# Fitting a minibinder to a TPR repeat protein

The target is a TPR repeat-containing protein from Microcoleaceae, possibly a single domain of it. Its binding site is a mostly helical surface with a short loop, where hydrophobic side chains lie among polar and charged ones.

Target sequence: MLQNSPNNPEIYQELGQQLHRQGYLKEAIDCYQKGIEQQGEPIHLWFYRNLGEALISYQSSVISHH

Starting minibinder, 88 residues: MSKRLKKLVKKAIRKVRRDIKEAEKNAKNTKELLYALEEAGEEVTREIAKEFGLSKKEEKEVYKELAKVIAPSAQKAIDRGEAKEEAQ

Predicted structure:
Amino acid sequence: MLQNSPNNPEIYQELGQQLHRQGYLKEAIDCYQKGIEQQGEPIHLWFYRNLGEALISYQSSVISHH
Amino acid sequence: MSKRLKKLVKKAIRKVRRDIKEAEKNAKNTKELLYALEEAGEEVTREIAKEFGLSKKEEKEVYKELAKVIAPSAQKAIDRGEAKEEAQ
């Protein structure tokens, strides 16, 4: 069976992007990580790209404020 | 997958492994590395598809195989970025 994706991996991407835009950076990171864990095959490399963007934003936010 | 397509996938994998090494050497941060890794998968797929006249179905097959090869490096970059975050 090649269909291991739980539902629709694009839902994890859309939710993560919404969380990121709203400044919920830890939540966006967690959302993309869940997408990576759940996607199975096919592997979507844009999950990793989006996760990387969220990580950078989070690191900048933490450094700026403390 | 056809015998011909399997050979092209092997060629594509060799190309993308060189791109992975280059990206890991040159990228300044996790974000740049992950963009470069995704771009490598897309570019090598596009190059092979154009050079050998692949159908859209065949092109998707090449990309799927390259994504499998790239994903470990992408996950490693994520793990390093998260470890760096925790240390700070």

Every structure and binding effect here comes from computational prediction, and none has been measured. Each mutant carries one or two substitutions in the binder and is compared with the running best on which it is built.

## 1. What does Glu85 to Ile do?

Result: a large predicted gain in binding. On the binder's helix 3, Glu85 lies against the target's Tyr58 and Gln59. Isoleucine keeps both neighbours and adds Leu55, suggesting that this largely hydrophobic patch prefers a nonpolar side chain to a carboxylate. Although binder Glu38 loses touch with target Trp46, this mutant becomes the running best.

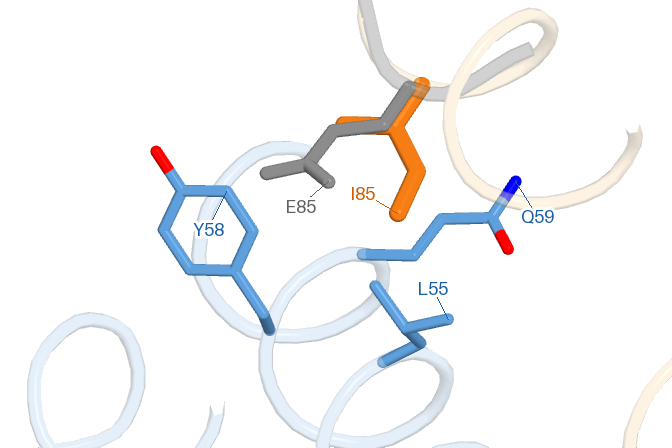
Glu85 to Ile, with the old side chain gray, the new one orange and target Leu55, Tyr58 and Gln59 blue. Here and below, any dashes link polar atoms that lie close in one sampled model; the text goes by what most predictions agree on, which may be fewer bonds.

## 2. How does Ala67 to Phe fare?

Result: it is predicted to diminish binding sharply. Ala67, on helix 3, rests its methyl group against the target's Ile43 and Leu45. With phenylalanine, the binder cannot be placed reliably, probably because the ring needs more room than this spot offers. Alanine stays.

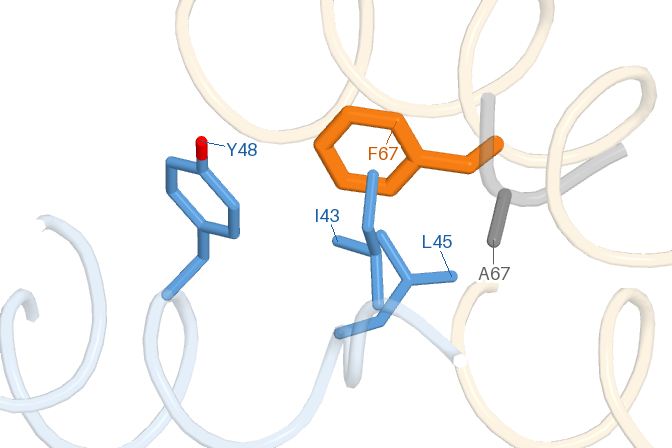
Ala67 to Phe beside target Ile43, Leu45 and Tyr48.

## 3. What about Ala67 to Trp?

Result: another large predicted loss. Tryptophan is bigger still, and again no dependable complex emerges. Being hydrophobic like the target's Ile43 and Leu45 seems to count for little if the side chain cannot fit beside them.

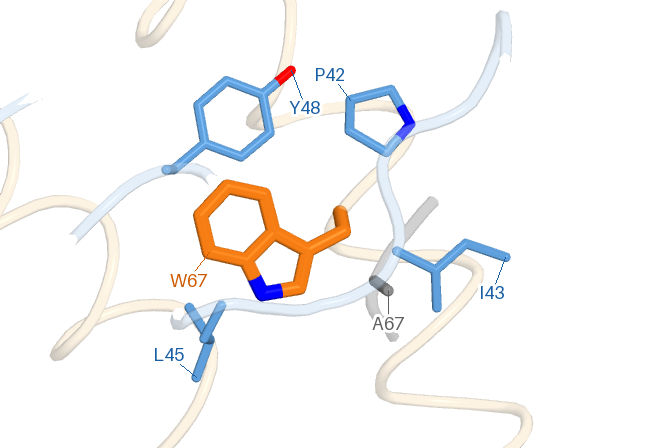
Ala67 to Trp beside target Pro42, Ile43, Leu45 and Tyr48.

## 4. What happens with Lys31 to Arg and Glu38 to Gln?

Result: the pair is predicted to be deleterious. Both positions are on helix 2. Arg31 forms a salt bridge with target Glu53 but gives up the lysine's contact with Ile56. Gln38 trades a salt bridge to target Arg49 for a hydrogen bond and leaves Leu45. Reduced hydrophobic contact may contribute, but the two effects cannot be separated. Neither substitution is kept.

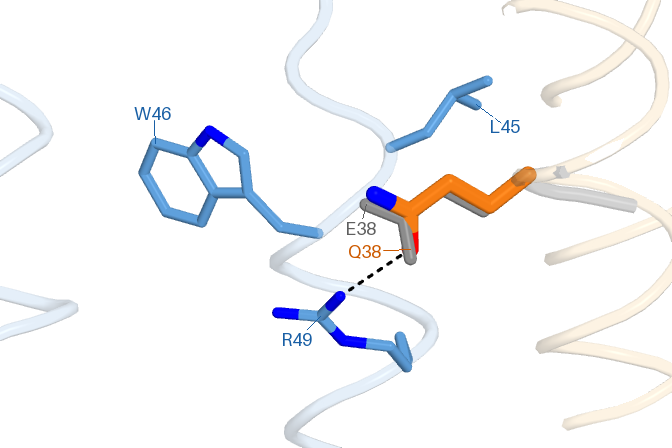
Glu38 to Gln near target Leu45, Trp46 and Arg49.

## 5. What does Glu38 to Lys do?

Result: the modelled interface deteriorates severely. Glu38 pairs with the target's Arg49 and touches Leu45, whereas the lysine mutant has no trustworthy bound arrangement. Repulsion between two positive side chains is a likely cause, and glutamate remains.

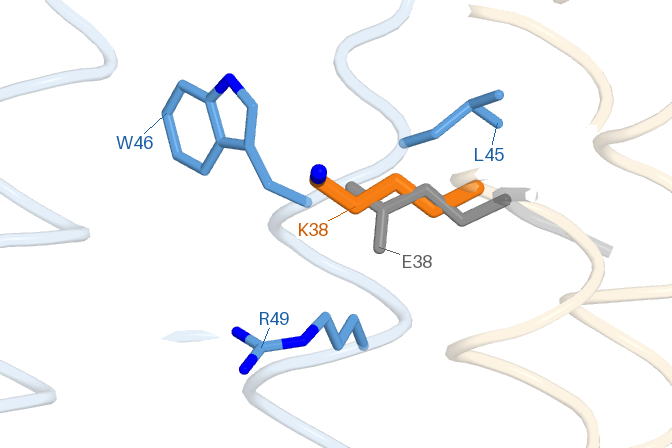
Glu38 to Lys near target Leu45, Trp46 and Arg49.

## 6. How do Leu33 to Glu and Glu82 to Lys fare?

Result: together they are predicted to boost binding. Binder position 33, on helix 2, has no consistent target contact before or after. On helix 3, Lys82 hydrogen-bonds to target Gln33 and touches Leu55, just as glutamate does, while binder Ile85 slips off Leu55. These contacts do not explain the gain, and neither substitution can be credited alone. Both enter the running best.

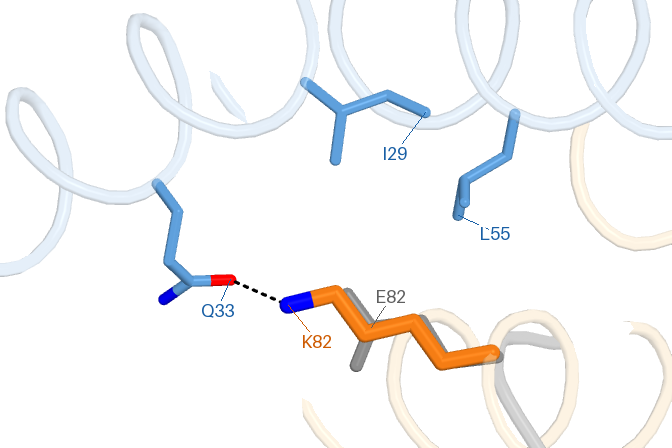
Glu82 to Lys with target Ile29, Gln33 and Leu55.

## 7. What comes of Lys64 to Ile and Ala74 to Tyr?

Result: a large predicted loss. Both sit on helix 3. Position 64 touches target Pro42 either way, and Tyr74 adds target Leu45 to the alanine's contact with Tyr48. Other contacts form too, but the binder's Asn29, Lys31 and Leu34 part from the target's Ile56, Glu53 and Tyr48, respectively. The new ring may be shifting how the helices sit, although its effect is not isolated. The pair is dropped.

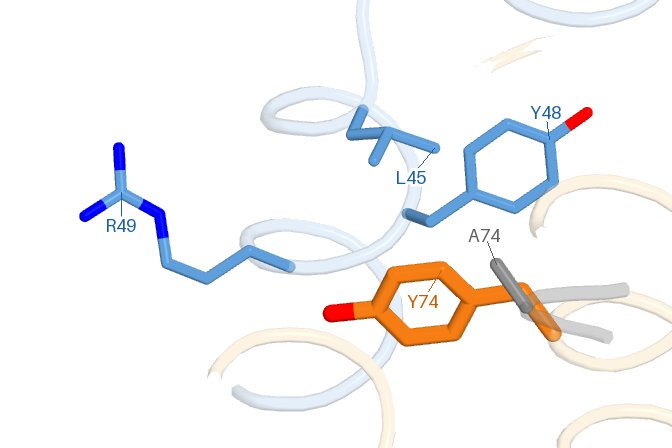
Ala74 to Tyr with target Leu45, Tyr48 and Arg49.

## 8. What about Leu34 to Lys and Lys68 to Met?

Result: they are predicted to be strongly deleterious. In the running best, Leu34 on helix 2 leans on target Tyr48, while Lys68 on helix 3 touches target Ile43 and forms a salt bridge with Glu41. The mutant cannot be positioned with confidence. It puts a charge at a hydrophobic contact and removes one from an ion pair, and either could be responsible.

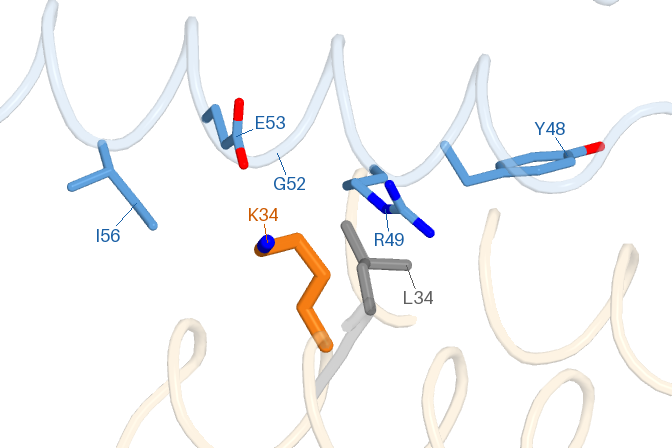
Leu34 to Lys among target Tyr48, Arg49, Gly52, Glu53 and Ile56.

## 9. What do Lys68 to Trp and Ile78 to Phe do?

Result: they are predicted to diminish binding. Trp68 lies against the target's Glu41 and Pro42 but cannot make the lysine's salt bridge. Further along helix 3, Phe78 keeps target Leu51 and Leu55 and also reaches Ile29 and Gln33, while contacts rearrange elsewhere. The lost ion pair or the added bulk may outweigh that wider reach. Neither is retained.

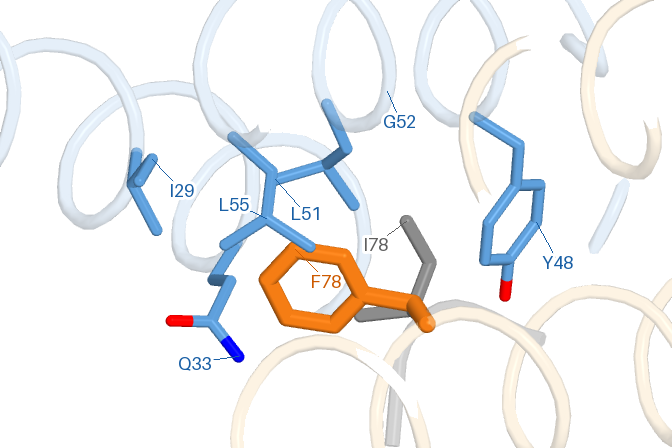
Ile78 to Phe among target Ile29, Gln33, Leu51 and Leu55.

## 10. How do Ala67 to Val and Ile85 to His fare?

Result: the modelled interface deteriorates. Val67 touches the same target residues as alanine, Ile43 and Leu45. His85 keeps target Tyr58 and Gln59 and adds Val62, while binder Ile78 loses target Leu55. Crowding at position 67 and greater polarity at 85 would each fit earlier results, but this pair cannot tell them apart. The running best stands.

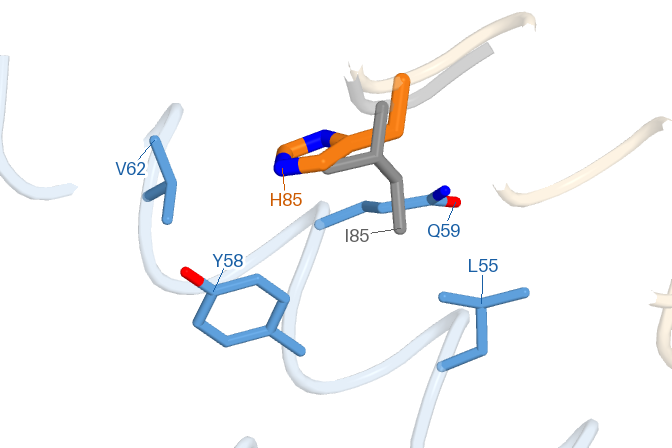
Ile85 to His with target Leu55, Tyr58, Gln59 and Val62.

## 11. What happens with Glu38 to His and Ile78 to Leu?

Result: a predicted loss. His38 touches the target's Leu45, Trp46 and Arg49 without forming a salt bridge. Leu78, branched differently from isoleucine, keeps target Leu51 but swaps Leu55 for Tyr48. Binder Tyr35 also loses its hydrogen bond to target Glu53. Any of these changes could contribute, and both substitutions are set aside.

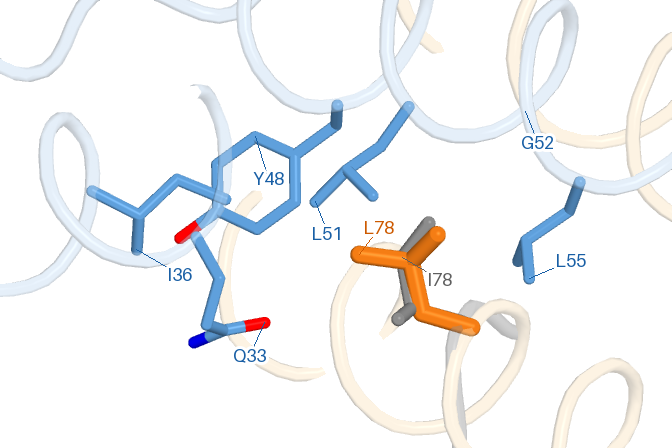
Ile78 to Leu among target Tyr48, Leu51, Gly52 and Leu55.

## 12. What comes of Glu38 to Leu and Ala71 to Leu?

Result: binding is predicted to diminish greatly, with no reliable model of the complex. Leucine at 38 cannot pair with the charge of target Arg49. On helix 3, Ala71 nestles against target Ile43 and Tyr48, where leucine may be too large. Both explanations are plausible, and neither substitution is kept.

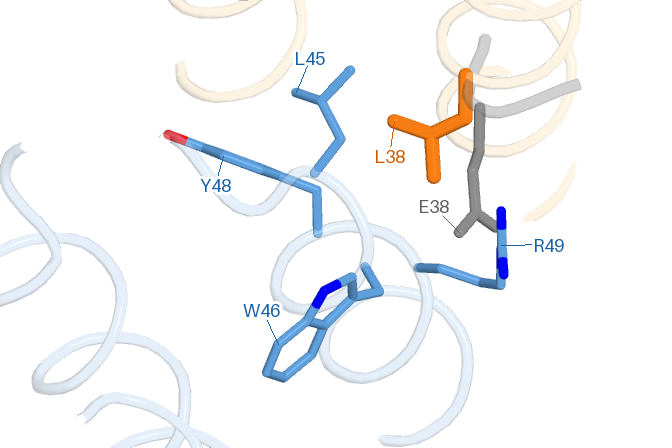
Glu38 to Leu near target Leu45, Trp46, Tyr48 and Arg49.

## 13. What about Leu34 to Ala and Gln88 to Leu?

Result: the pair is predicted to be beneficial. Ala34 still touches target Tyr48 despite its smaller size. At the binder's C-terminus, position 88 moves from target Ile63 to Val62, making a nonpolar pairing. Binder Lys31 gains target Gly52, binder Gln75 hydrogen-bonds to target Gln33, and binder Ile85 returns to target Leu55. The binder may be settling more closely, through either substitution or both. This becomes the running best.

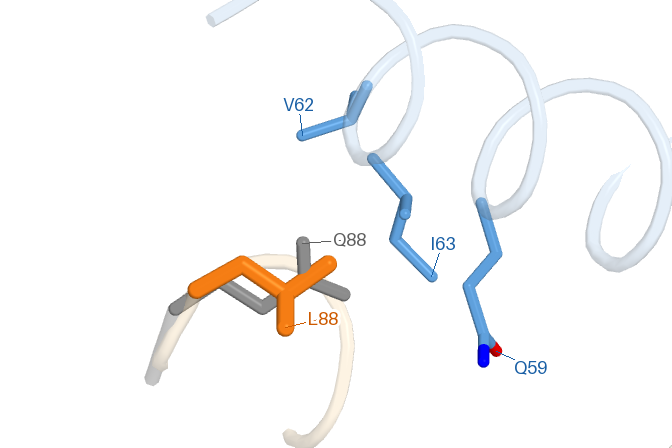
Gln88 to Leu with target Gln59, Val62 and Ile63.

## 14. What do Leu37 to Lys and Gln75 to Tyr do?

Result: a large predicted loss. Leu37, on helix 2, only grazes target Leu45, whereas Gln75, on helix 3, hydrogen-bonds to target Gln33 and rests against Tyr48. A bulky tyrosine might disrupt that arrangement, but the mutant's placement is too uncertain to say, and the lysine could matter too. Both are discarded.

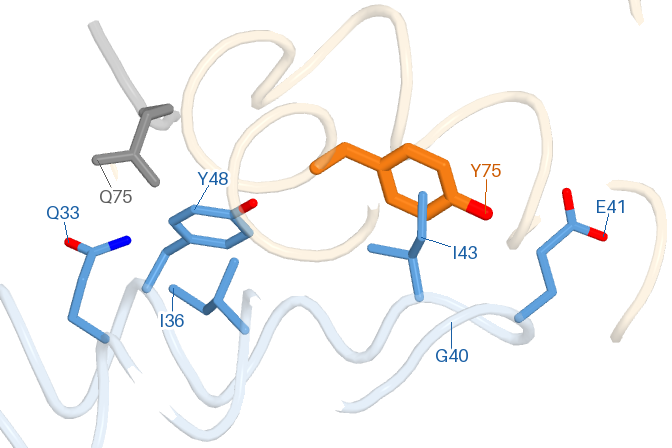
Gln75 to Tyr, overlaid on the earlier design's pose, near target Gln33, Ile36, Ile43 and Tyr48.

## 15. How does Ala67 to Ser fare?

Result: it is predicted to be roughly neutral. Serine keeps the contacts with target Ile43 and Leu45 and hydrogen-bonds to the Ile43 backbone. Binder Tyr63 also picks up target Pro42 and Leu45. Serine appears small enough to fit, though its new bond may only repay the cost of taking a hydroxyl out of water. The running best keeps alanine.

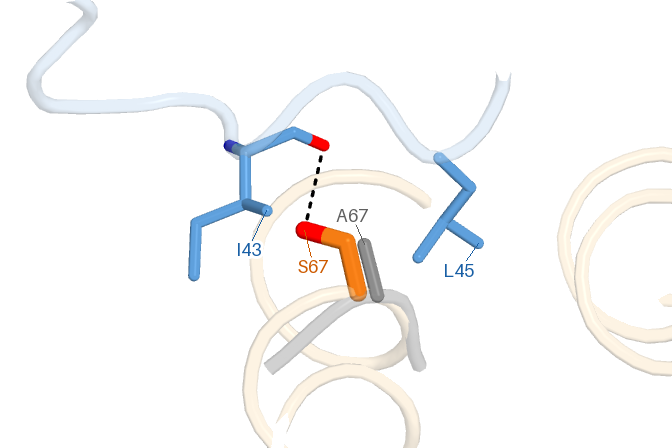
Ala67 to Ser beside target Ile43 and Leu45.

## 16. What does Glu38 to Thr do?

Result: the modelled interface fares about the same. Thr38 still touches target Leu45 and Arg49, and it hydrogen-bonds to the Leu45 backbone. Meanwhile binder Glu42 takes over the salt bridge to Arg49. That compensation may explain why glutamate can be replaced here, but with no clear gain, Glu38 stays.

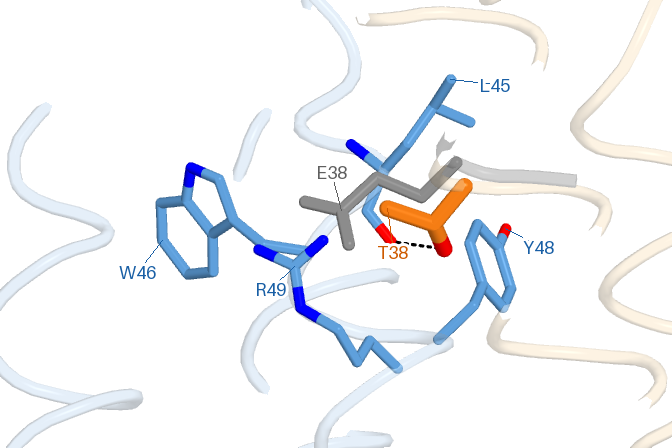
Glu38 to Thr near target Leu45, Trp46, Tyr48 and Arg49.

## 17. What happens with Ala67 to Glu and Ala71 to Leu?

Result: they are predicted to be strongly deleterious. Both keep their target neighbours, Ile43 and Leu45 for position 67 and Ile43 and Tyr48 for 71. However, binder Lys68 loses its salt bridge to target Glu41, binder Gln75 its hydrogen bond to target Gln33, and binder Lys31 its contact with target Gly52. Larger side chains may wedge helix 3 outward, and a carboxylate is probably ill suited to these hydrophobic surroundings. Both alanines remain.

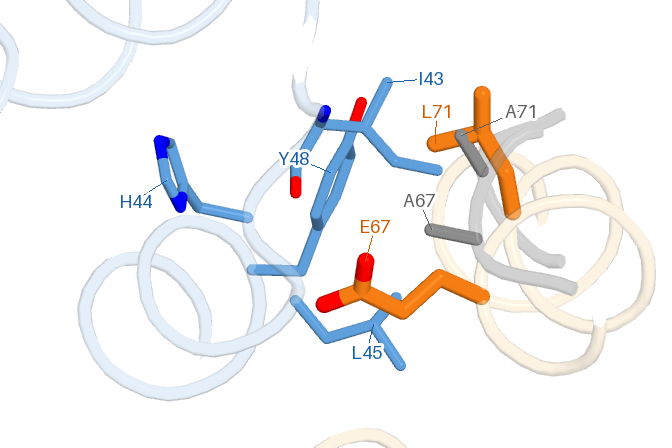
Ala67 to Glu and Ala71 to Leu with target Ile43, His44, Leu45 and Tyr48.

## What does this target want from a binder?

The overall best is mutant 13, a large predicted gain over the start. It carries Leu33 to Glu, Leu34 to Ala, Glu82 to Lys, Glu85 to Ile and Gln88 to Leu.

Final sequence: MSKRLKKLVKKAIRKVRRDIKEAEKNAKNTKEEAYALEEAGEEVTREIAKEFGLSKKEEKEVYKELAKVIAPSAQKAIDRGKAKIEAL

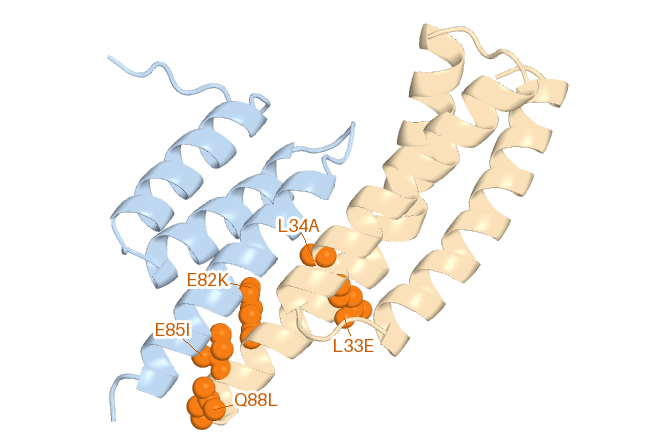
The final complex, with the target pale blue, the binder pale orange and side chains that differ from the start as orange spheres.

The predictions favor small side chains where binder helix 3 crosses the target's Ile43, Leu45 and Tyr48. The evidence is clearest at position 67, which accepts alanine or serine. Alanine also looks preferable at 71 and 74, and suits 34 on helix 2, though those positions change only in pairs.

Toward the binder's C-terminus, the predictions favor aliphatic side chains. Ile78, Ile85 and Leu88 cover the target's Leu51, Leu55, Tyr58 and Val62, and Ile85 gives the only gain traced to a single substitution.

Polar partners surround this core in the best model. Binder Lys68 meets target Glu41, binder Gln75 and Lys82 meet target Gln33, and binder Tyr35 meets target Glu53. The target's Arg49 appears to want an acidic partner, supplied by binder Glu38 or, when threonine sits there, by Glu42.

The predictions argue most directly against large aromatic rings at binder position 67 and lysine at 38. Paired substitutions also suggest avoiding bulk at 71, 74 and 75, lysine at 34, and removal of the positive charge at 68.